# Designing a minibinder against an archaeal epsilon subunit

The target is the epsilon subunit of the archaeal carbon monoxide dehydrogenase/acetyl-CoA synthase complex.

Target sequence: MAILEPWQIAEISGPRKAAAISKPEVVVAMIKRSKRPVMIIGHLAAEIAAGDRKLLDYLIDLGNTKNIPIIATGHTNRNLVSRGYTKATILPAVEAAHRLADSGWQGLDGKGPHDLAFFAGLPYYLEWTILSGLKHFAPHVRTVSLGNGYQPHAGYSFASIPTEQWLESLKAVIGQMEG

Starting binder: DDELLKKAYKLIKKIAKNGNGDGKILIKLLKILYKLMKNLPDEEEVEQIFLALAKVMDKIFDKKKKNGDDDDEIMKKVYKIMWKILDYFENKFD

Here is the predicted structure of the unmutated complex.
């Protein structure tokens, strides 16, 4: 009997489900329209293989090329620093979620609230539970899950597509709009 | 311990089977699960409990959506408790 992945057993039946990311252009368009995007990255990003690299390496590229600030958990920040990325704000993921949900929070730079939040590299249940609350209490924030495990409470999520296709989509998001 | 795990599993199965749990039952389940999860050494075991909870929550929310009740004060309390428990485990497994 095959071992089921968490997203295979955590699917919800309700009508408010994440839209599948079928084209990388959708993600690029969301970034272009966003005033204050942010990316929340957990420790698993340094462990999840994405071709010859780790997911974290692509997330660093995304943050740098699209000028998206990174909120990192403590262990994630150590992995970021070891890769030469020293600009992350260190917060626990649940604290980042509380701040995102707080309509009075003025964002990482104090200049306004974040309207687009990417999530990656968090334990599945942690991300799932955060996204569930944000769906209900933070309608001002569009949420996107960049991992390949389907996150039904996000606004957009990859739908557990073949790993190679998922990686090509990540690369396409990074490569589109460079310049 | 084993006795609390058996009780939690029994409650999860009962709610999942019937599909008719309300928010008060969910709050009770969360309190029991928190006690159990605090003693678990491995994040994988905590994850399994949260995923079982995901199915229970989906059934409850689907029922409330069909009845046109999205803004239940009990559901707000559920999410406050869930995020508080989640904060504990994030720090524990950091």
């Amino acid at each position: 009997m095959a071992i089921l992945e968490p997203w295979q057993i955590a699917e919800i039946s309700g009508p408010r489900k994440a839209a599948a990311i079928s084209k990388p252009e959708v993600v690029v368009a969301m970034i272009k329209r966003s005033k204050r995007p942010v990316m929340i990255i957990g420790h698993l990003a340094a462990e999840i293989a994405a071709g010859d690299r780790k997911l974290l390496d692509y997330l660093i590229d995304l943050g740098n090329t699209k000028n998206i600030p990174i909120i990192a958990t403590g262990h994630t920040n150590r992995n970021l620093v070891s890769r030469g990325y020293t600009k992350a704000t260190i917060l626990p993921a649940v604290e980042a979620a509380h701040r995102l949900a707080d309509s009075g929070w003025q964002g990482l730079d104090g200049k306004g609230p974040h309207d687009l939040a990417f999530f990656a590299g968090l334990p599945y249940y942690l991300e799932w539970t955060i996204l569930s609350g944000l769906k209900h209490f933070a309608p001002h924030v569009r949420t996107v899950s960049l991992g390949n495990g389907y996150q039904p409470h996000a606004g957009y999520s990859f739908a557990s597509i073949p790993t190679e296709q998922w990686l090509e989509s990540l690369k396409a998001v990074i490569g589109q709009m460079e310049g | 311990d084993d006795e609390l795990l058996k009780k939690a599993y029994k409650l999860i199965k009962k709610i999942a089977k019937n599909g008719n749990g309300d928010g008060k039952i969910l709050i009770k389940l969360l309190k029991i699960l928190y006690k159990l999860m605090k003693n678990l050494p491995d994040e994988e075991e905590v994850e399994q409990i949260f995923l079982a909870l995901a199915k229970v929550m989906d059934k409850i929310f689907d029922k409330k959506k069909k009845n046109g009740d999205d803004d239940d004060e009990i559901m707000k309390k559920v999410y406050k408790i869930m995020w508080k428990i989640l904060d504990y485990f994030e720090n524990k497994f950091d």

All structures and outcomes here come from computed predictions, not laboratory measurements.

## Helices 3 and 4 around target Tyr125 and Phe137

The first mutant is Glu43→Trp + Phe50→Gln + Tyr79→Leu. In the baseline, initially the starting binder, Glu43 and Phe50 of helix 3 lie against target Tyr125, with Glu43 hydrogen-bonding to it. Tyr79, on helix 4, hydrogen-bonds to target Ser132 and touches Gly133, His136 and Phe137. The mutant comes out far behind in the prediction. It has no reliable placement on the target, perhaps because both helices lose aromatic packing at once.

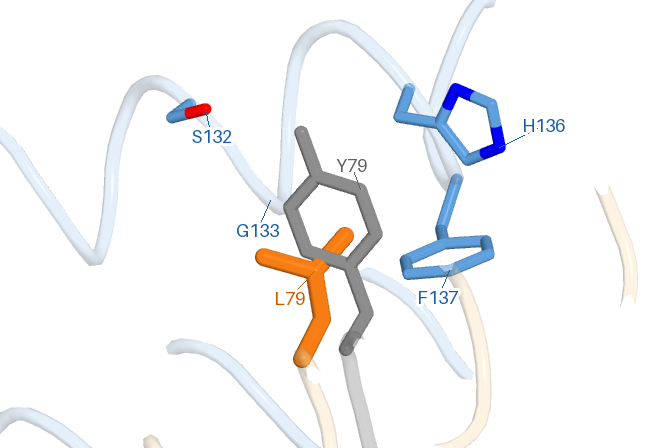
Tyr79→Leu beside target Ser132, Gly133, His136 and Phe137, with the old side chain gray, the new one orange and target residues blue. Dashes in these pictures mark polar contacts in a single prediction; only those that persist from model to model count as bonds in the text.

Glu47→Gly + Phe50→Tyr + Lys65→Asn alters Glu47, which hydrogen-bonds to the backbone of target Tyr125, its neighbor Phe50, and a lysine near the like-charged target Arg16. The calculation strongly disfavors it. Again the binder's position is uncertain. Glycine removes a side chain and tends to destabilize helices, which may contribute.

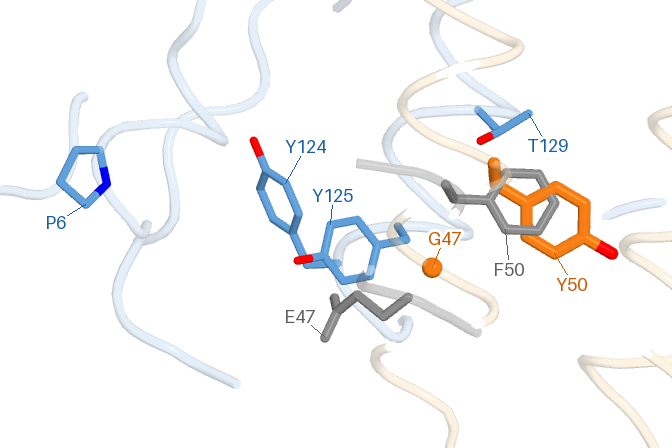
Glu47→Gly + Phe50→Tyr with target Pro6, Tyr124, Tyr125 and Thr129.

In Val46→Leu + Glu47→Phe, both original residues touch target Tyr125. This mutant is a poorer predicted binder. Phe47 still meets that tyrosine, but Leu46 makes no lasting contact, and binder Glu43 and Phe50 lose theirs. The larger side chains may crowd this patch, and new salt bridges to target Glu11 and Lys135 apparently do not compensate.

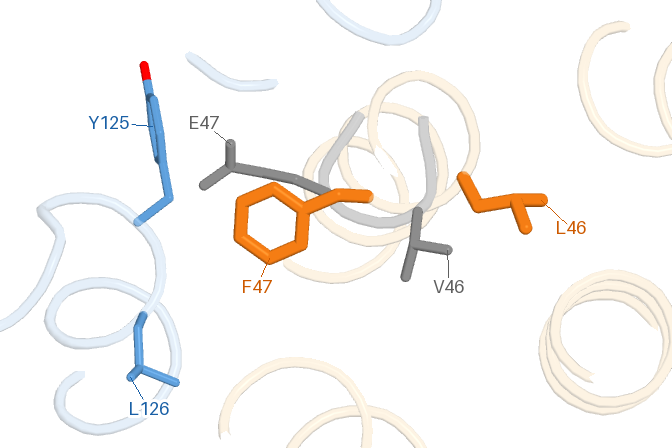
Val46→Leu + Glu47→Phe near target Tyr125 and Leu126, with the old binder laid onto the new pose.

Lys76→Trp + Tyr79→Leu + Asp94→Ser replaces two residues touching target Phe137 and a terminal aspartate hydrogen-bonded to target His75. The result scores far below the baseline. Trp76 reaches target His98 and Ala101, Leu79 cannot keep the bond to Ser132, and Ser94 meets His43. The binder shifts and loses its hydrogen bonds to Tyr125, suggesting that extra packing in one place can cost contacts elsewhere.

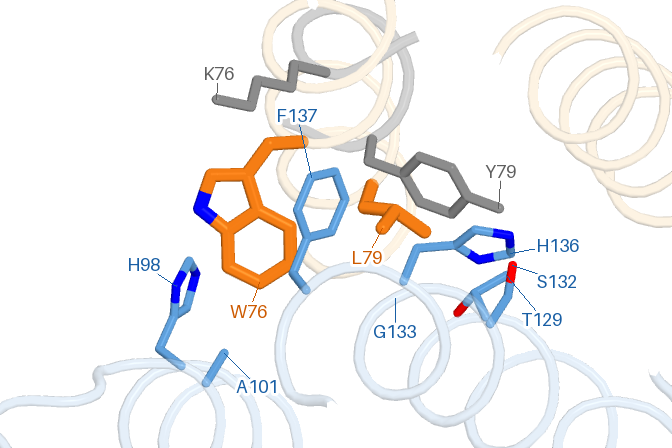
Lys76→Trp + Tyr79→Leu with target His98, Ala101, Thr129, Ser132, Gly133, His136 and Phe137.

Lys17→Glu + Phe61→Ile changes residues on helices 1 and 3, neither in regular contact with the target. The predicted effect is positive, and the mutant becomes the baseline. Ile61 now rests against target His136 and Phe137, and binder Asp58 gains a salt bridge to Lys135, although Glu47 loses its backbone hydrogen bond. The compact isoleucine plausibly fits these rings better than phenylalanine. Glu17 remains out of contact, but an indirect contribution is possible.

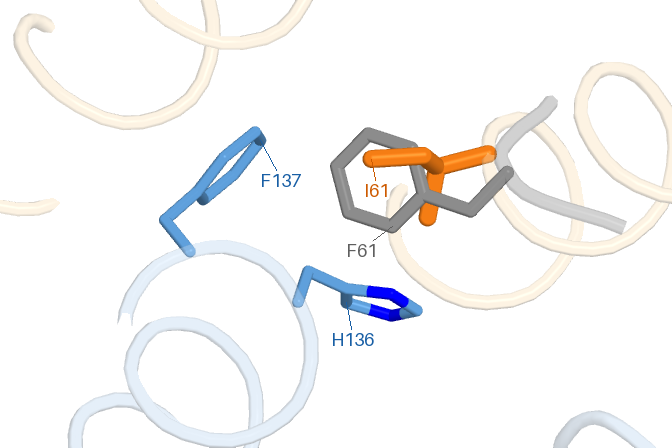
Phe61→Ile near target His136 and Phe137, with the old binder laid onto the new pose.

## Helix 3 beside target Trp7 and Trp128

Next comes Ala52→Leu + Ala54→Arg + Asp94→Leu. In this baseline the alanines touch target Trp7 and Trp128 respectively, while Asp94 only grazes His43 and His75. The mutant falls far behind in the prediction. Arg54 still touches Trp128, but Leu52 leaves Trp7, and the binder moves, pulling its Leu51 off Tyr124 and Trp128. Small residues may be what lets this helix approach closely.

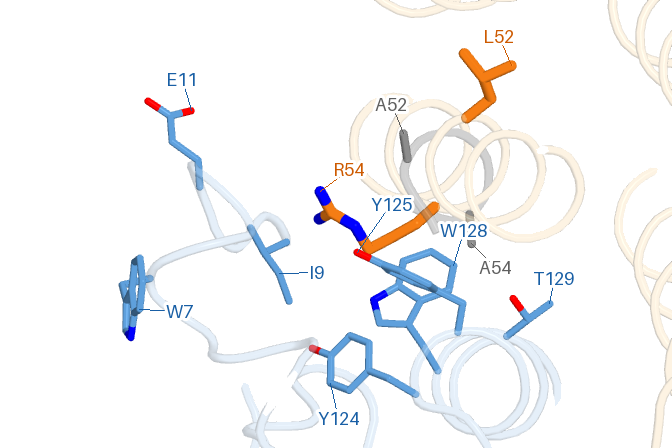
Ala52→Leu + Ala54→Arg with target Trp7, Ile9, Glu11, Tyr124, Tyr125, Trp128 and Thr129.

Lys55→Ala + Asp58→Asn + Lys59→Asp continues along helix 3. Lys55 lies against target Trp128, and Lys59 brushes Glu11 and Ile12. Asp58 hydrogen-bonds to target Ser132 and His136, pairs with Lys135 and touches His153. This mutant is a much better predicted binder and is carried forward as the baseline.

Asn58 now hydrogen-bonds to target Lys135, His136 and the Ser13 backbone, and Asp59 also bonds to Ser13. Ala55 and the unchanged Leu51 meet target Trp7, and the Leu51 backbone bonds to Trp128. Shortening the lysines probably lets the helix settle in, while asparagine can both donate and accept hydrogen bonds. The three contributions cannot be separated.

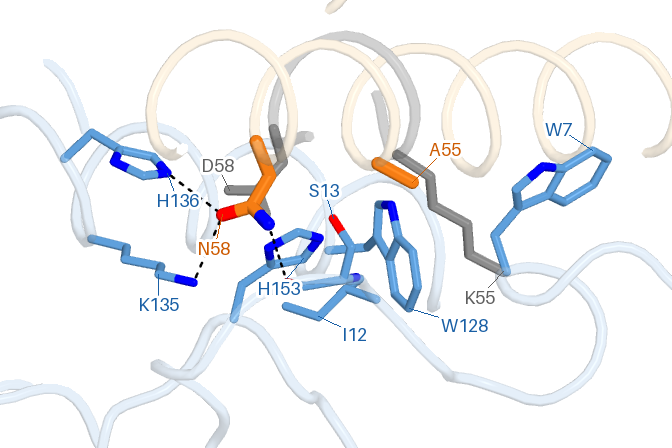
Lys55→Ala + Asp58→Asn with target Trp7, Ile12, Ser13, Trp128, Lys135, His136 and His153.

## The target surface around Val94 and Thr129

Leu51→Trp + Ala54→Met + Leu86→Ser touches both binding helices. Leu51 sits among target Trp7, Tyr124, Tyr125 and Trp128, Ala54 meets Thr129, and Leu86 covers Val94, Tyr125, Leu126 and Thr129. The predicted effect is strongly negative. In a shifted pose, Trp51 keeps only Tyr125, Ser86 keeps only Thr129, and Met54 skims Trp128. The likely problem is too much bulk on helix 3 combined with too little hydrophobic surface on helix 4.

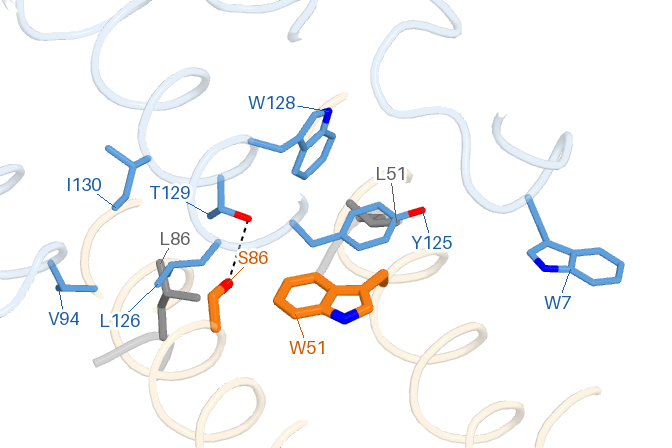
Leu51→Trp + Leu86→Ser with target Trp7, Val94, Tyr125, Leu126, Trp128, Thr129 and Ile130.

Gln48→Met + Leu86→Ala changes the same leucine and a glutamine that grazes target Trp7 and Gln8. It scores well below the baseline. Met48 finds target Ile9, but Ala86 hardly reaches the leucine's partners, and binder Leu51 and Ala52 leave Trp7. Like serine, alanine seems too short for position 86, though neither is tested alone.

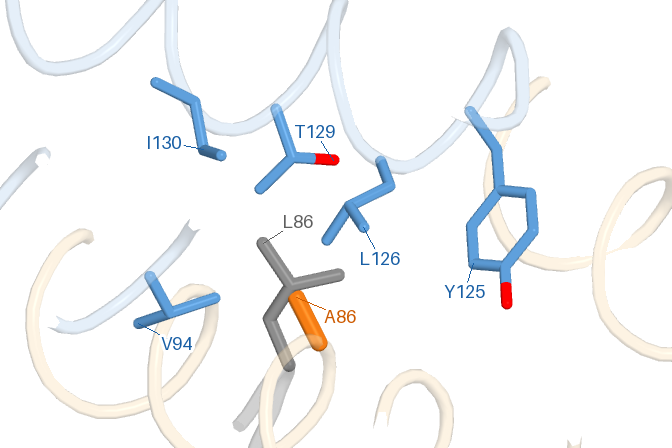
Leu86→Ala with target Val94, Tyr125, Leu126, Thr129 and Ile130.

Glu43→Asp + Trp83→Ala alters the hydrogen-bond partner of target Tyr125 and a tryptophan that lies among target Ala97, His98, Ala101, Ile130, Gly133 and Leu134, bonding to the Thr129 backbone. The mutant is heavily disfavored by the calculation. No dependable complex emerges. Emptying the tryptophan's pocket is the likeliest cause, although the shorter acid at position 43 may also matter.

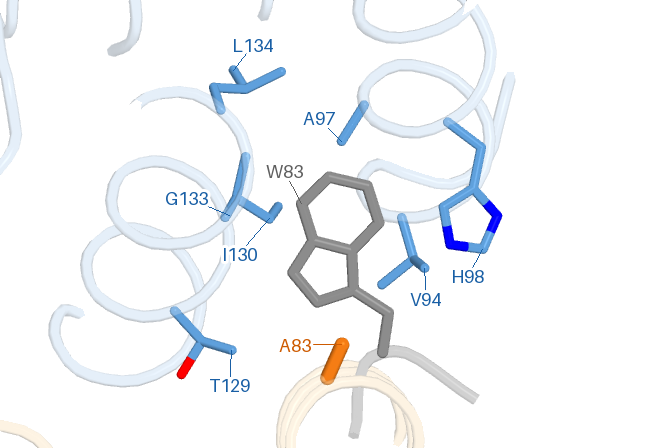
Trp83→Ala with target Val94, Ala97, His98, Thr129, Ile130, Gly133 and Leu134.

In Gln48→Ile + Ala52→Glu + Glu90→Tyr, the first two residues border target Trp7, while Glu90 hydrogen-bonds to the backbone of target Ala93 and Val94. The mutant is a much poorer predicted binder. Ile48 and Glu52 make no lasting contact, and Tyr90 leans on target Pro123 and Leu126 without those bonds. A carboxylate suits exposed backbone NH groups at the start of a helix, and a ring is probably a poor replacement.

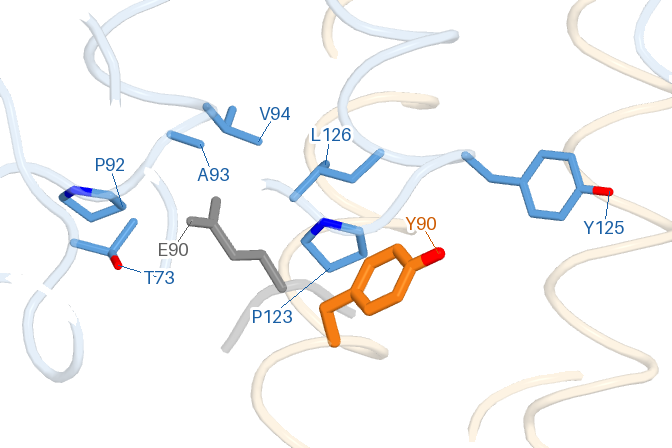
Glu90→Tyr with target Thr73, Pro92, Ala93, Val94, Pro123, Tyr125 and Leu126.

## From target Trp128 to Phe137

Ala54→Tyr + Lys76→Val replaces residues touching target Thr129 and Phe137 respectively. It comes out far behind in the prediction. Val76 keeps Phe137 and Tyr54 adds Trp128, but binder Leu51 loses its backbone hydrogen bond and Ala52 leaves Trp7. As with arginine and methionine, bulk at position 54 may disturb the seating of the helix.

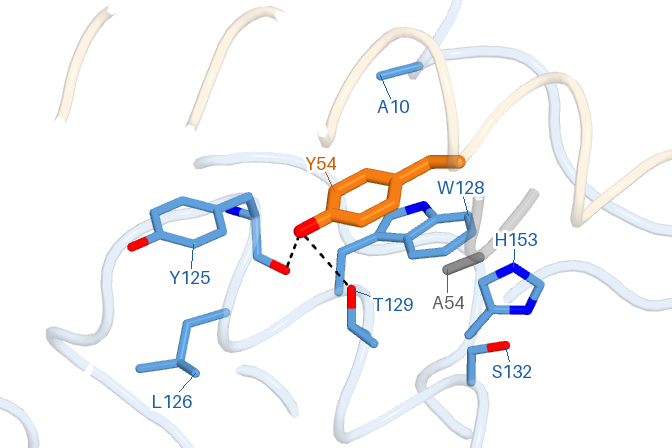
Ala54→Tyr with target Ala10, Tyr125, Leu126, Trp128, Thr129, Ser132 and His153.

Phe50→Met + Tyr79→Asn exchanges two rings, one against target Tyr125 and Thr129, the other against Ser132, Gly133 and Phe137. The calculation disfavors this mutant by a wide margin. Met50 retains only Thr129 and Asn79 only Phe137. With the leucine results, this suggests that position 79 needs both tyrosine's flat face and its long reach to Ser132.

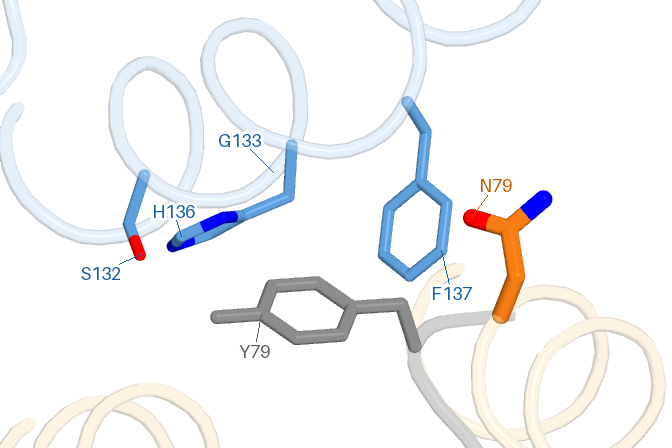
Tyr79→Asn with target Ser132, Gly133, His136 and Phe137.

Leu51→Met + Ile61→Leu + Lys65→Tyr changes the leucine in the target's aromatic cluster, the isoleucine on target His136 and Phe137, and the lysine near Arg16. The predicted effect is large and negative. Yet Met51 and Leu61 keep the same partners, and Tyr65 rests against Arg16. Binder Asn58 loses its bond to Ser13 and Phe50 leaves Thr129, but other contacts form, so the size of the drop is unexplained.

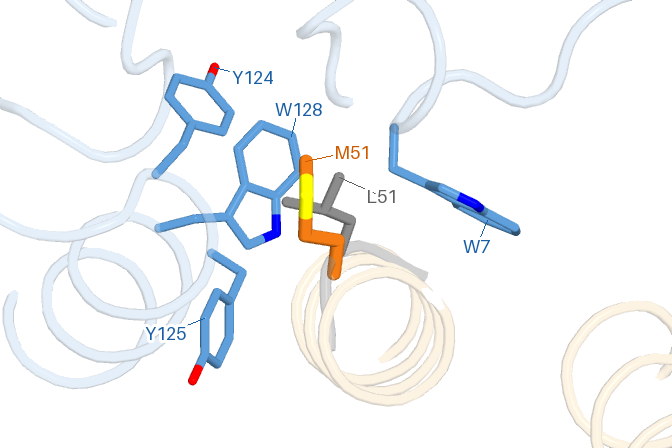
Leu51→Met with target Trp7, Tyr124, Tyr125 and Trp128.

Leu51→Val + Asn58→Leu + Asp87→Met alters that leucine again, the asparagine bonded to target Ser13, Lys135 and His136, and an aspartate touching Val94. It scores far below the baseline. The binder shifts: Val51 keeps only target Tyr125, Leu58 meets Trp128, and Met87 spreads over Pro92, Val94 and Glu95. The added packing apparently cannot offset a shorter side chain at 51 and the lost hydrogen bonds at 58.

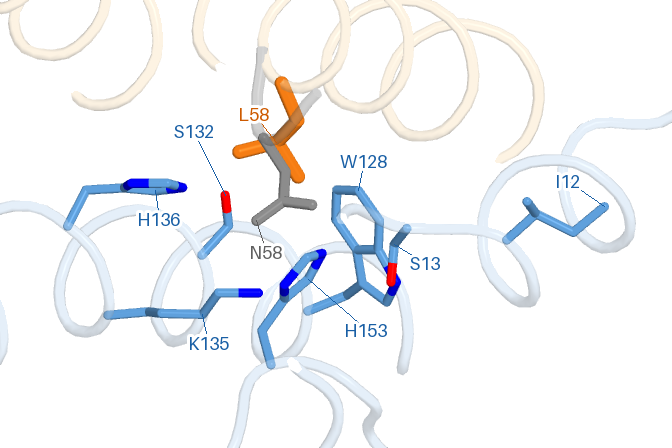
Asn58→Leu with target Ile12, Ser13, Trp128, Ser132, Lys135, His136 and His153.

## What this target wants

The best design carries Lys17→Glu + Lys55→Ala + Asp58→Asn + Lys59→Asp + Phe61→Ile. It is a much better predicted binder than the start, with a confidently modelled interface.

Final binder: DDELLKKAYKLIKKIAENGNGDGKILIKLLKILYKLMKNLPDEEEVEQIFLALAAVMNDIIDKKKKNGDDDDEIMKKVYKIMWKILDYFENKFD

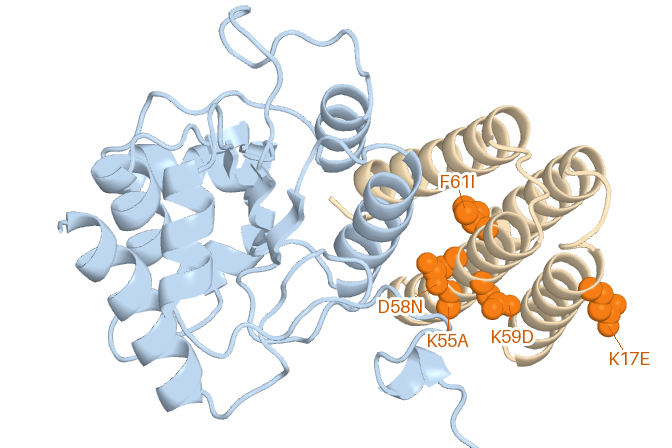
The final complex, with the target pale blue, the binder pale orange and side chains that differ from the start as orange spheres.

Because every mutant combines substitutions, preferences at single positions are inferences. On binder helix 3, the predictions favor Glu43, Glu47 and Phe50 around target Tyr125, leucine at 51 in the aromatic cluster, and small alanines at 52, 54 and 55. Further along, they favor short polar residues at 58 and 59 for target Ser13, Lys135 and His136, and isoleucine at 61 against His136 and Phe137.

On helix 4, they favor tyrosine at 79 reaching target Ser132, tryptophan at 83 in the pocket beside Gly133, leucine at 86 over Val94 and Leu126, and glutamate at 90 bonding to the target backbone. They argue against enlarging positions 52 and 54, shrinking the large hydrophobic residues, or trading well-placed hydrogen bonds for extra nonpolar contact.